# Fitting a nanobody to an acidic patch on a GH32 domain protein

A loop glutamate sits at the heart of this binding site, with aspartates, a lysine and a strand glutamine around it. The target is a GH32 C-terminal domain-containing protein from Catenibacterium, and the binder is a nanobody. Every structure and binding effect here is computed rather than measured.

Target sequence: MIMAGWMGLSDIDYTNPTVEEGRQHAFTLFREITEHEGRLYQFPIEEYKSLREEKKEVQGTSLTMNTSSFECYITDLPQSFKLHLRGINMNYEDGLLTIDMNKSGSGRGVKHIKIPEINNITLFSDTSSLELFINDGAYAFTTRIYNNSDTIEIISNKEIDMTAYQLKAIDLEPAK

Starting nanobody: EVQLVESGGGLVQAGGSLRLSCVASGIIVEKHRMAWYRQPPGNERDWVATINKERISYADSVKGRFTVSRDNAKNTLYLQMNSLEPEDTATYYCWDRKTDIWGQGTLVTVSS

Predicted starting complex, target first:
């Protein structure tokens, strides 16, 4: 099963002047829905692997991408950690993931998600959004990004393993 | 109960050397991905070096000057610090990734 989502106002900064007059909208990635041991998983479709270009691998506390369009896979995570990118602060401690979006642009908001353990995180970034898939898609989170930059740094307070790919732009023009 | 105890810190002049020790109990150092971190005064903890089995990794700022090693018989992790500079002044911590346990830290002060 393949699913696409619609980002609504709950993930959008209401201090943006254009938001006061209406809604801001964005598409999520196409997601495959699978089942394993009675749990549903959401993960980007395999076809996105064909967009992968320049690969970077880091064992350390930071990774820099010279594009806002990338995929990053994070593994061997400690039992607690902090991650920062694109104005989003993530703090995982005692089975609670806190996502603080107050500095991701003109928005604010904090989300708390109970996740007993985090084994891996897959990030998909584009010009206007960030999508997180935790434990191969057992948890999925999507937010709009208002901070535009050609250089994005992923920062961790603890040394981690990161594998990232620059992604080609997706052609979304309607067929004629 | 897992416990990590650092020692070997002190005052040293620039260009000098120190060897830090981290004695572990409740884990087997040889079998764990372990690391050294340091916290300069008024700053966050910064990663220094990691050892996992045969693989050793260093932060760029210390590569070539610091060496991680271990003594499996003493269940002890070491950090040999050479060519010390004032910027190396910090409290140094030993950390076990699997348990997320830190030691109490040992202070290193490098005078100019």
């Amino acid at each position: 099963m393949i699913m696409a989502g619609w980002m609504g106002l709950s993930d959008i900064d209401y201090t943006n002047p254009t938001v006061e007059e209406g809604r801001q909208h964005a598409f999520t990635l196409f997601r495959e829905i699978t089942e394993h041991e009675g749990r549903l998983y959401q993960f980007p479709i395999e076809e996105y692997k064909s967009l992968r270009e320049e690969k970077k691998e880091v064992q350390g506390t930071s990774l820099t991408m010279n594009t806002s369009s990338f995929e990053c896979y994070i593994t061997d995570l400690p039992q607690s950690f902090k991650l920062h990118l694109r104005g989003i602060n993530m703090n995982y401690e005692d089975g609670l993931l806190t996502i603080d979006m107050n500095k991701s642009g003109s928005g604010r908001g904090v989300k708390h998600i109970k996740i007993p353990e985090i084994n891996n995180i897959t990030l998909f970034s584009d010009t206007s959004s960030l999508e997180l898939f935790i434990n191969d898609g057992a948890y999925a989170f999507t937010t709009r990004i208002y901070n535009n930059s050609d250089t994005i740094e992923i920062i961790s307070n603890k040394e981690i393993d990161m594998t990232a790919y620059q992604l080609k732009a997706i052609d979304l023009e309607p067929a004629k | 109960e897992v416990q990590l105890v650092e020692s070997g810190g002190g005052l040293v002049q620039a260009g000098g050397s120190l060897r830090l020790s981290c004695v572990a109990s409740g884990i087997i150092v040889e079998k764990h991905r372990m690391a050294w971190y340091r916290q300069p005064p008024g700053n966050e903890r910064d990663w220094v070096a990691t050892i996992n089995k045969e693989r050793i990794s260093y932060a760029d700022s210390v590569k070539g000057r610091f060496t991680v090693s271990r003594d499996n018989a003493k269940n002890t992790l070491y950090l040999q610090m050479n060519s010390l500079e004032p910027e190396d002044t910090a409290t140094y911590y030993c950390w076990d990734r699997k348990t997320d346990i830190w030691g109490q830290g040992t202070l290193v002060t490098v005078s100019s």

Numbering runs sequentially along each chain, without an antibody scheme. The central glutamate is target Glu159, which meets binder Arg33 in CDR1, Thr50 in CDR2, Arg97 in CDR3, and Tyr37 and Trp47 in the framework. Each round makes substitutions in the reference, meaning the best nanobody so far.

## Round 1

Arg33 to Ile comes with Arg55 to Lys. Arg33 forms salt bridges with target Asp76, Glu159 and Asp161, while Arg55, in CDR2, hydrogen-bonds to target Gln59.

The variant's predicted grip loosens greatly, and no reliable binding pose emerges. Losing a positive charge among the acids is a plausible cause, though this pair cannot separate the two effects.

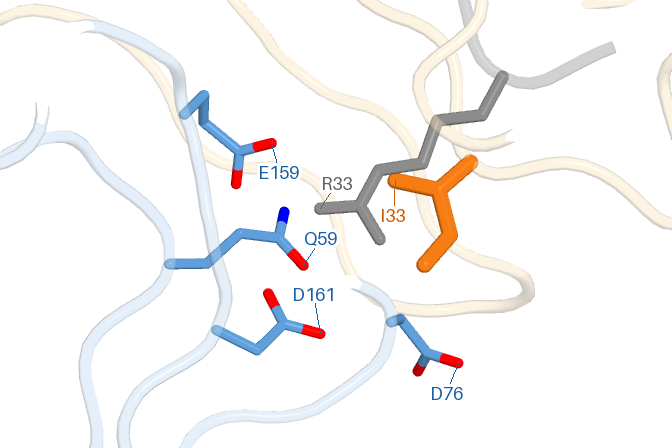
Arg33 to Ile, with the old side chain gray, the new one orange, and target Gln59, Asp76, Glu159 and Asp161 blue. Throughout, dashed lines are the polar contacts of just the one model drawn; some don't hold up in repeat predictions, and the text doesn't count them.

## Round 2

Trp95 to Val and Lys98 to Leu both alter CDR3. Trp95 rests against target Pro78 and Lys158, and the backbone of Lys98 hydrogen-bonds to target Gln79.

Predicted affinity goes down, and neither new residue keeps a steady contact. Binder Tyr37 loses target Lys158, and binder Asp100 loses its hydrogen bond to target Ser80. New contacts from binder Thr50 to target Gln59 and binder Arg55 to target Asp161 do not compensate. Valine may be too small to cover the surface that tryptophan does.

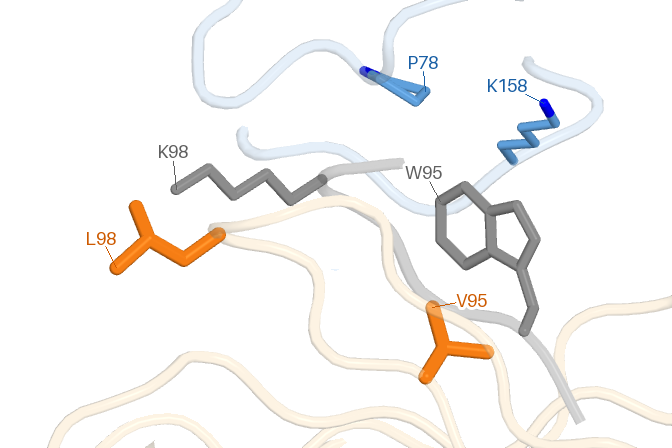
Trp95 to Val and Lys98 to Leu, with target Pro78 and Lys158.

## Round 3

Lys98 to Arg changes a residue that reaches target Gln79 through its backbone.

The substitution has essentially no effect on modelled binding, so the starting design remains the reference. The hydrogen bond persists, as one would expect of a contact that uses no binder side-chain atoms.

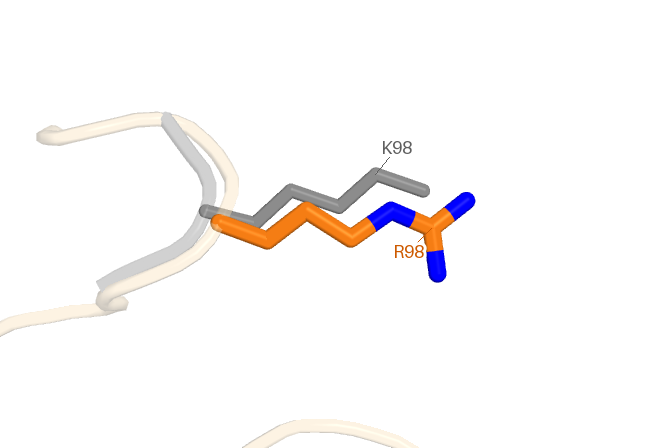
Lys98 to Arg, with no target residue near enough to draw.

## Round 4

Thr99 to Asp puts a negative charge at a CDR3 position that only grazes target Gln79.

Introducing it increases predicted affinity, and this variant becomes the reference. Asp99 still just brushes Gln79, and binder Asp100 loses its hydrogen bond to target Ser80. The contacts do not explain the gain.

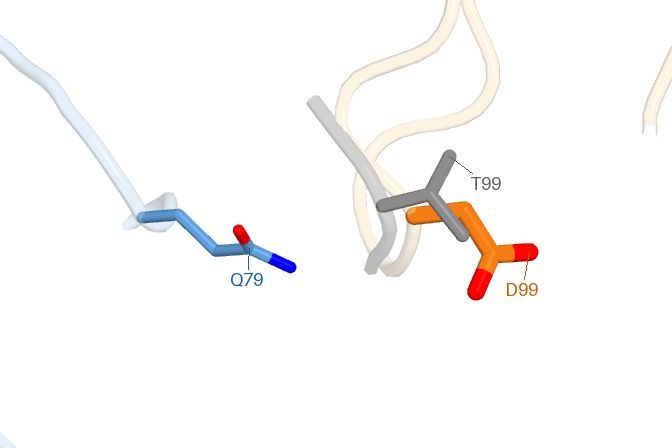
Thr99 to Asp, with target Gln79.

## Round 5

Ser57 to Arg is paired with Asp99 to Tyr. Ser57, in CDR2, lies against target Gln59 and hydrogen-bonds to it, while Asp99 sits at the fringe by target Gln79.

The computed hold on the target slackens sharply, and the nanobody cannot be placed with confidence. Both side chains grow and change charge, so either could be responsible.

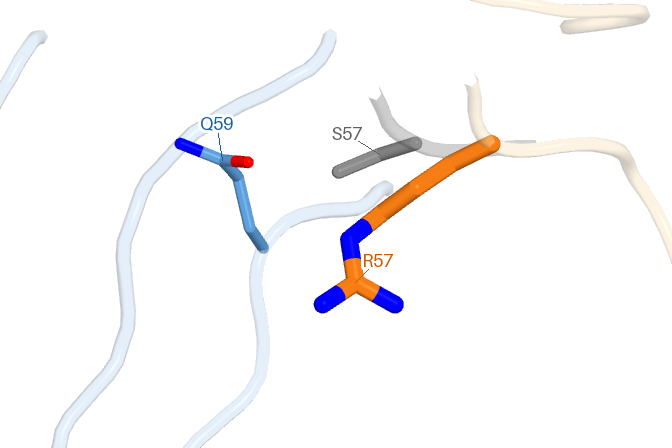
Ser57 to Arg, with target Gln59.

## Round 6

Thr50 to Lys and Ser57 to Lys replace small hydroxyl-bearing residues in CDR2. Thr50 touches and hydrogen-bonds to target Glu159, as Ser57 does with target Gln59.

Predicted affinity drops steeply, leaving no trustworthy pose. Positive charge might seem to suit an acidic site, but long lysines probably fit poorly where short side chains make close hydrogen bonds.

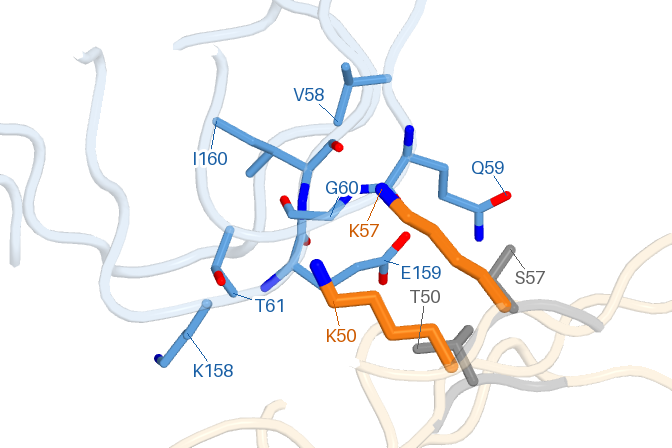
Thr50 to Lys and Ser57 to Lys laid onto the reference pose, with target residues including Gln59, Lys158 and Glu159.

## Round 7

Arg33 to Gly removes the side chain that leans on target Asp76 and pairs with the charges of Asp76, Glu159 and Asp161.

This greatly weakens predicted binding, and no convincing pose is found. As a lone substitution, it shows that Arg33 matters in its own right, probably because its guanidinium group ties the clustered carboxylates to the binder.

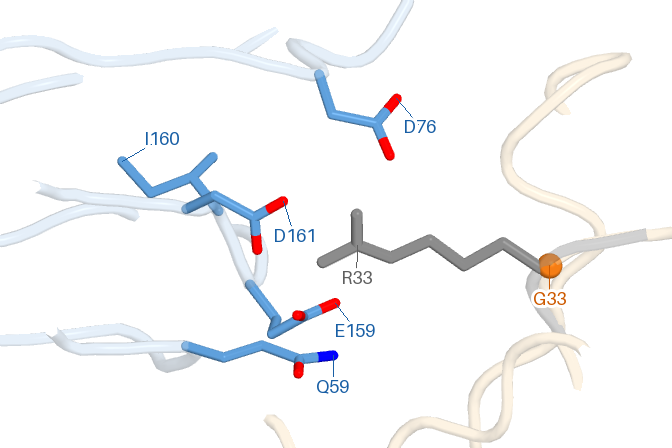
Arg33 to Gly laid onto the reference pose, with target Asp76, Glu159 and Asp161.

## Round 8

Arg55 to Phe accompanies Asp100 to Ser. Arg55 touches and hydrogen-bonds to target Gln59. Asp100, in CDR3, rests on target Gln79 and forms a salt bridge with target Lys158.

Introducing the pair decreases expected affinity severely, and the pose becomes uncertain. Phenylalanine has no side-chain donor and serine no charge, so either lost polar interaction may contribute.

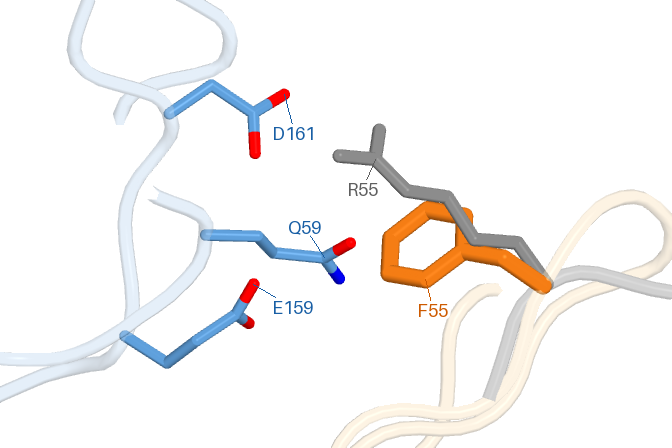
Arg55 to Phe laid onto the reference pose, with target Gln59, Glu159 and Asp161.

## Round 9

Thr50 to Leu and Arg55 to His change hydrogen-bonding partners of target Glu159 and Gln59, respectively.

The modelled grip becomes far looser, with no dependable pose. Leucine would put a hydrocarbon beside a carboxylate, and histidine may fall short of Gln59, but their shares of the loss are unknown.

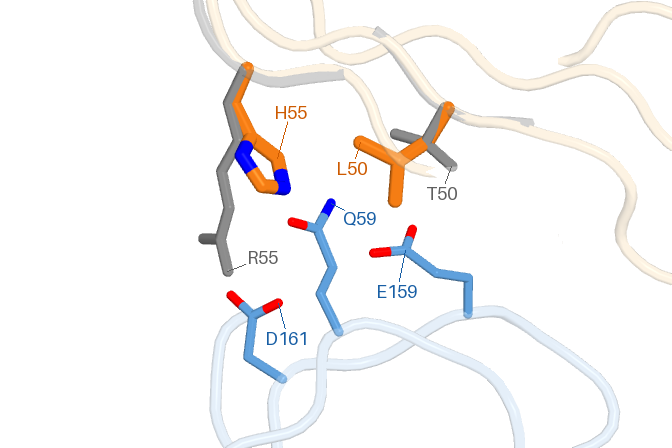
Thr50 to Leu and Arg55 to His laid onto the reference pose, with target Gln59, Glu159 and Asp161.

## Round 10

Arg33 to Asp reverses the charge facing target Asp76, Glu159 and Asp161.

Computed affinity falls a long way. The nanobody adopts a different pose, in which Asp33 hydrogen-bonds to target Tyr73 and lies against Tyr73 and Thr75. Lost salt bridges, compounded by repulsion, likely disfavor the original arrangement. Notice that new contacts need not mean a better design.

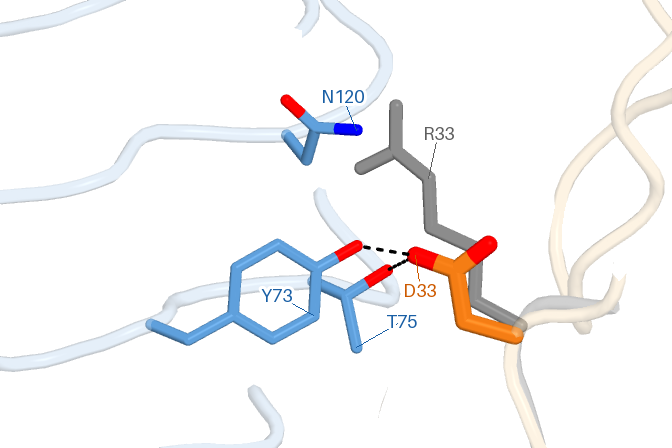
Arg33 to Asp, with the reference laid onto the variant's pose beside target Tyr73, Thr75 and Asn120.

## Round 11

Ser57 to Gln lengthens a polar side chain that touches and hydrogen-bonds to target Gln59.

The substitution weakens modelled binding. Gln57 still touches Gln59, but the hydrogen bond is gone, and binder Arg97 loses its salt bridge to target Asp76. Polarity alone appears insufficient: the bonding group probably has to sit close to the backbone.

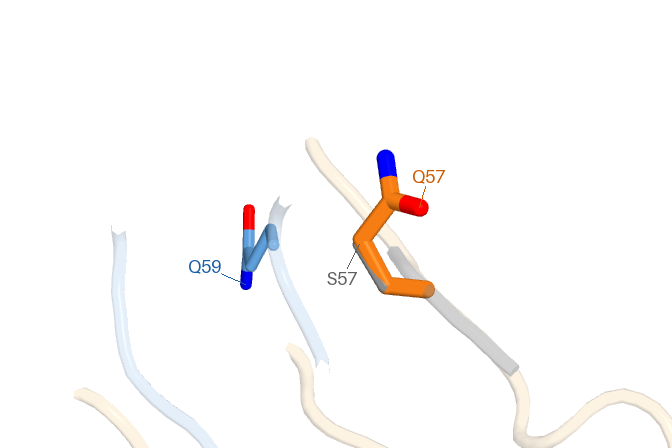
Ser57 to Gln, with target Gln59.

## Round 12

Arg97 to Leu replaces a residue that engages target Asp76 and Glu159 through both salt bridges and hydrogen bonds to their backbones. It also lies against target Pro78.

Introducing leucine cuts predicted affinity drastically, and no credible pose remains. Leucine could in principle pack against a proline, but it cannot supply the polar links that seem to fasten CDR3 to both target loops.

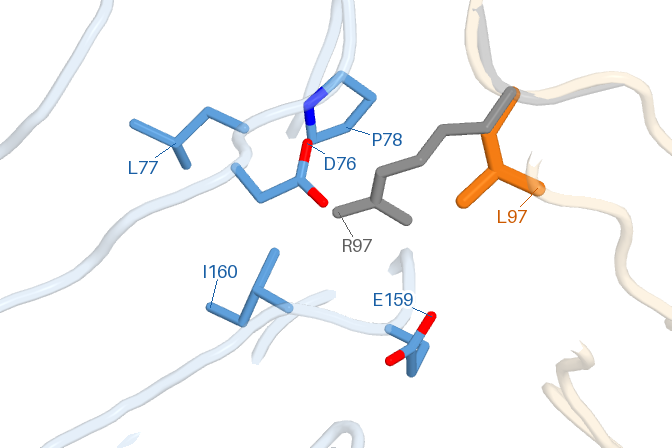
Arg97 to Leu laid onto the reference pose, with target Asp76, Pro78 and Glu159.

## Round 13

Arg33 to Val puts a branched hydrophobic residue in place of the salt-bridge partner of target Asp76, Glu159 and Asp161.

The predicted hold is much weaker, and the placement is unreliable. Valine restricts the backbone where glycine frees it, so their shared outcome points toward the missing charge and reach of arginine.

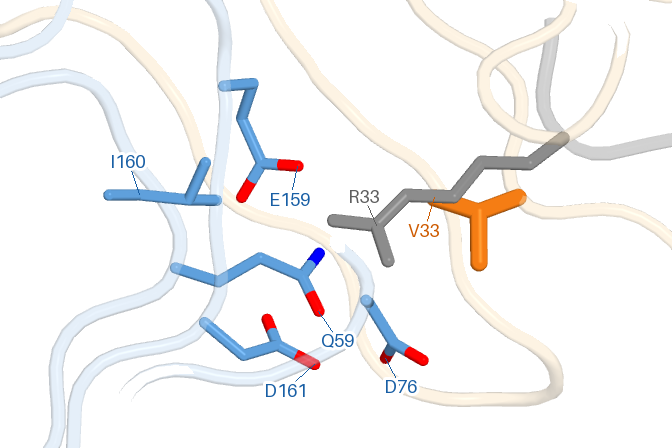
Arg33 to Val, with target Asp76, Glu159 and Asp161.

## Round 14

Arg55 to Lys and Ser57 to Thr alter residues that each touch and hydrogen-bond to target Gln59.

Predicted affinity goes up, and both substitutions join Asp99 in the new reference. Lys55 and Thr57 keep the hydrogen bonds, and Thr57 also keeps the packing. Threonine's extra methyl may make the fit snugger, but the contacts show no clear gain, and neither substitution can be credited alone. Since Lys55 is acceptable here, Ile33 is the likelier cause of the loss in round 1.

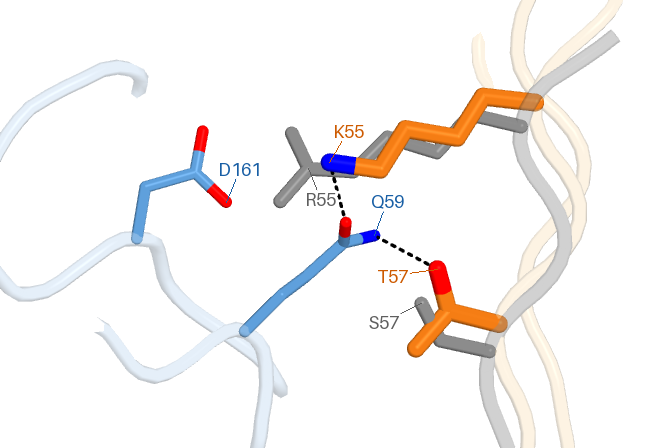
Arg55 to Lys and Ser57 to Thr, with target Gln59 and Asp161.

## Round 15

Arg33 to Pro and Arg97 to Ile replace the arginines that share target Asp76 and Glu159.

Together they weaken computed binding severely, with no well-defined pose. This agrees with the single substitutions at both positions and probably reflects acids left without partners. Proline may also distort CDR1.

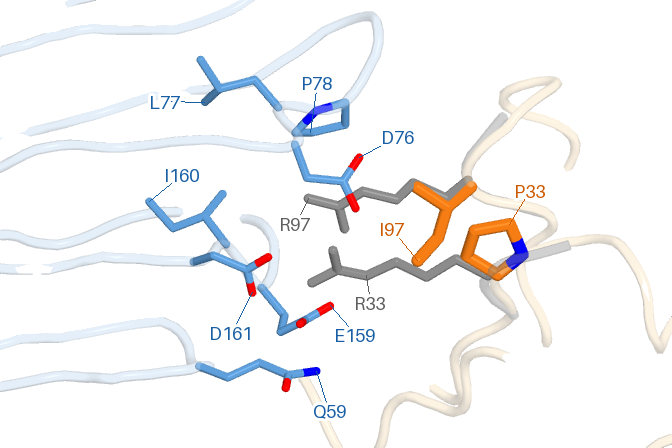
Arg33 to Pro and Arg97 to Ile laid onto the reference pose, with target Asp76, Pro78, Glu159 and Asp161.

## Round 16

Arg33 to Leu comes with Thr57 to Ala. Arg33 bridges the target's acidic cluster, and Thr57 touches and hydrogen-bonds to target Gln59.

Introducing them lowers expected affinity greatly, and the pose is again in doubt. Losing Arg33 could account for this by itself, so we learn little about alanine at position 57.

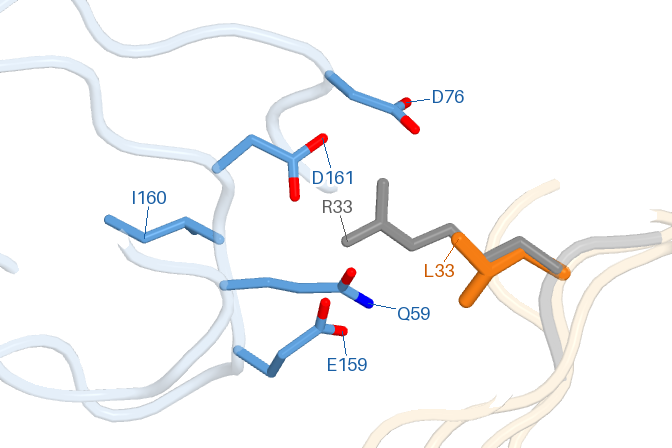
Arg33 to Leu laid onto the reference pose, with target Gln59, Asp76, Glu159 and Asp161.

## Round 17

Lys55 to Glu and Thr57 to Ile change the residues that hydrogen-bond to target Gln59.

The modelled grip loosens greatly, so the reference stands. Glu55 hardly reaches Gln59, and Ile57 rests against it without a hydrogen bond. Those lost bonds may explain the drop, perhaps along with repulsion between Glu55 and the target's nearby acids.

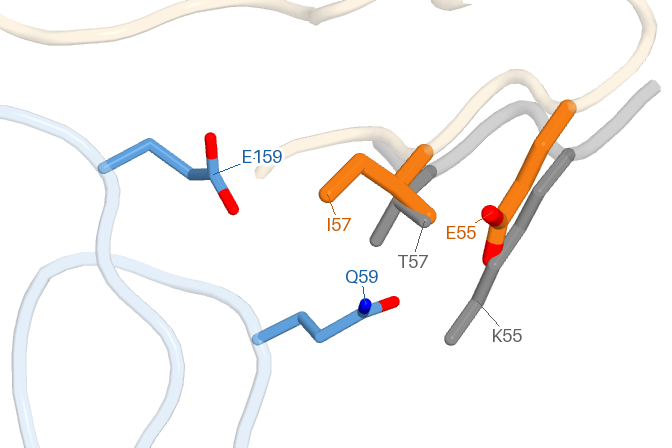
Lys55 to Glu and Thr57 to Ile, with target Gln59 and Glu159.

## The final design

The best design is the reference from round 14, carrying Arg55 to Lys, Ser57 to Thr and Thr99 to Asp. It is predicted to bind far better than the starting nanobody, and its interface is modelled with confidence.

Final sequence: EVQLVESGGGLVQAGGSLRLSCVASGIIVEKHRMAWYRQPPGNERDWVATINKEKITYADSVKGRFTVSRDNAKNTLYLQMNSLEPEDTATYYCWDRKDDIWGQGTLVTVSS

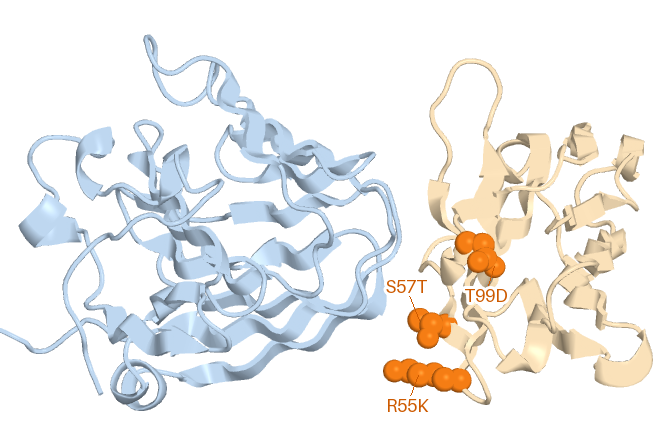
The final complex, with the target pale blue, the binder pale orange, and side chains that differ from the start as orange spheres.

## What this target wants

Above all, the predictions favor arginine at binder positions 33 and 97, facing target Asp76 and Glu159, with Arg33 also reaching Asp161. Every replacement tried at either position fares far worse.

Beside target Gln59, they favor a long, positively charged hydrogen-bond donor at binder position 55 and a small hydroxyl-bearing residue at 57, with lysine and threonine the best pair tried. At the binder's fringe, Asp99 is preferred to threonine for reasons the contacts leave open, and position 98 accepts lysine or arginine.

Binder Thr50 offers a hydroxyl to target Glu159, Trp95 a broad ring to target Pro78 and Lys158, and Asp100 a countercharge to target Lys158. All seem worth keeping, though the evidence comes only from paired substitutions. Framework Tyr37 and Trp47 also line the interface but remain untested.

The predictions argue against removing either central arginine, placing longer side chains at 50 or 57, and putting acidic or hydrophobic residues at 33 or 55.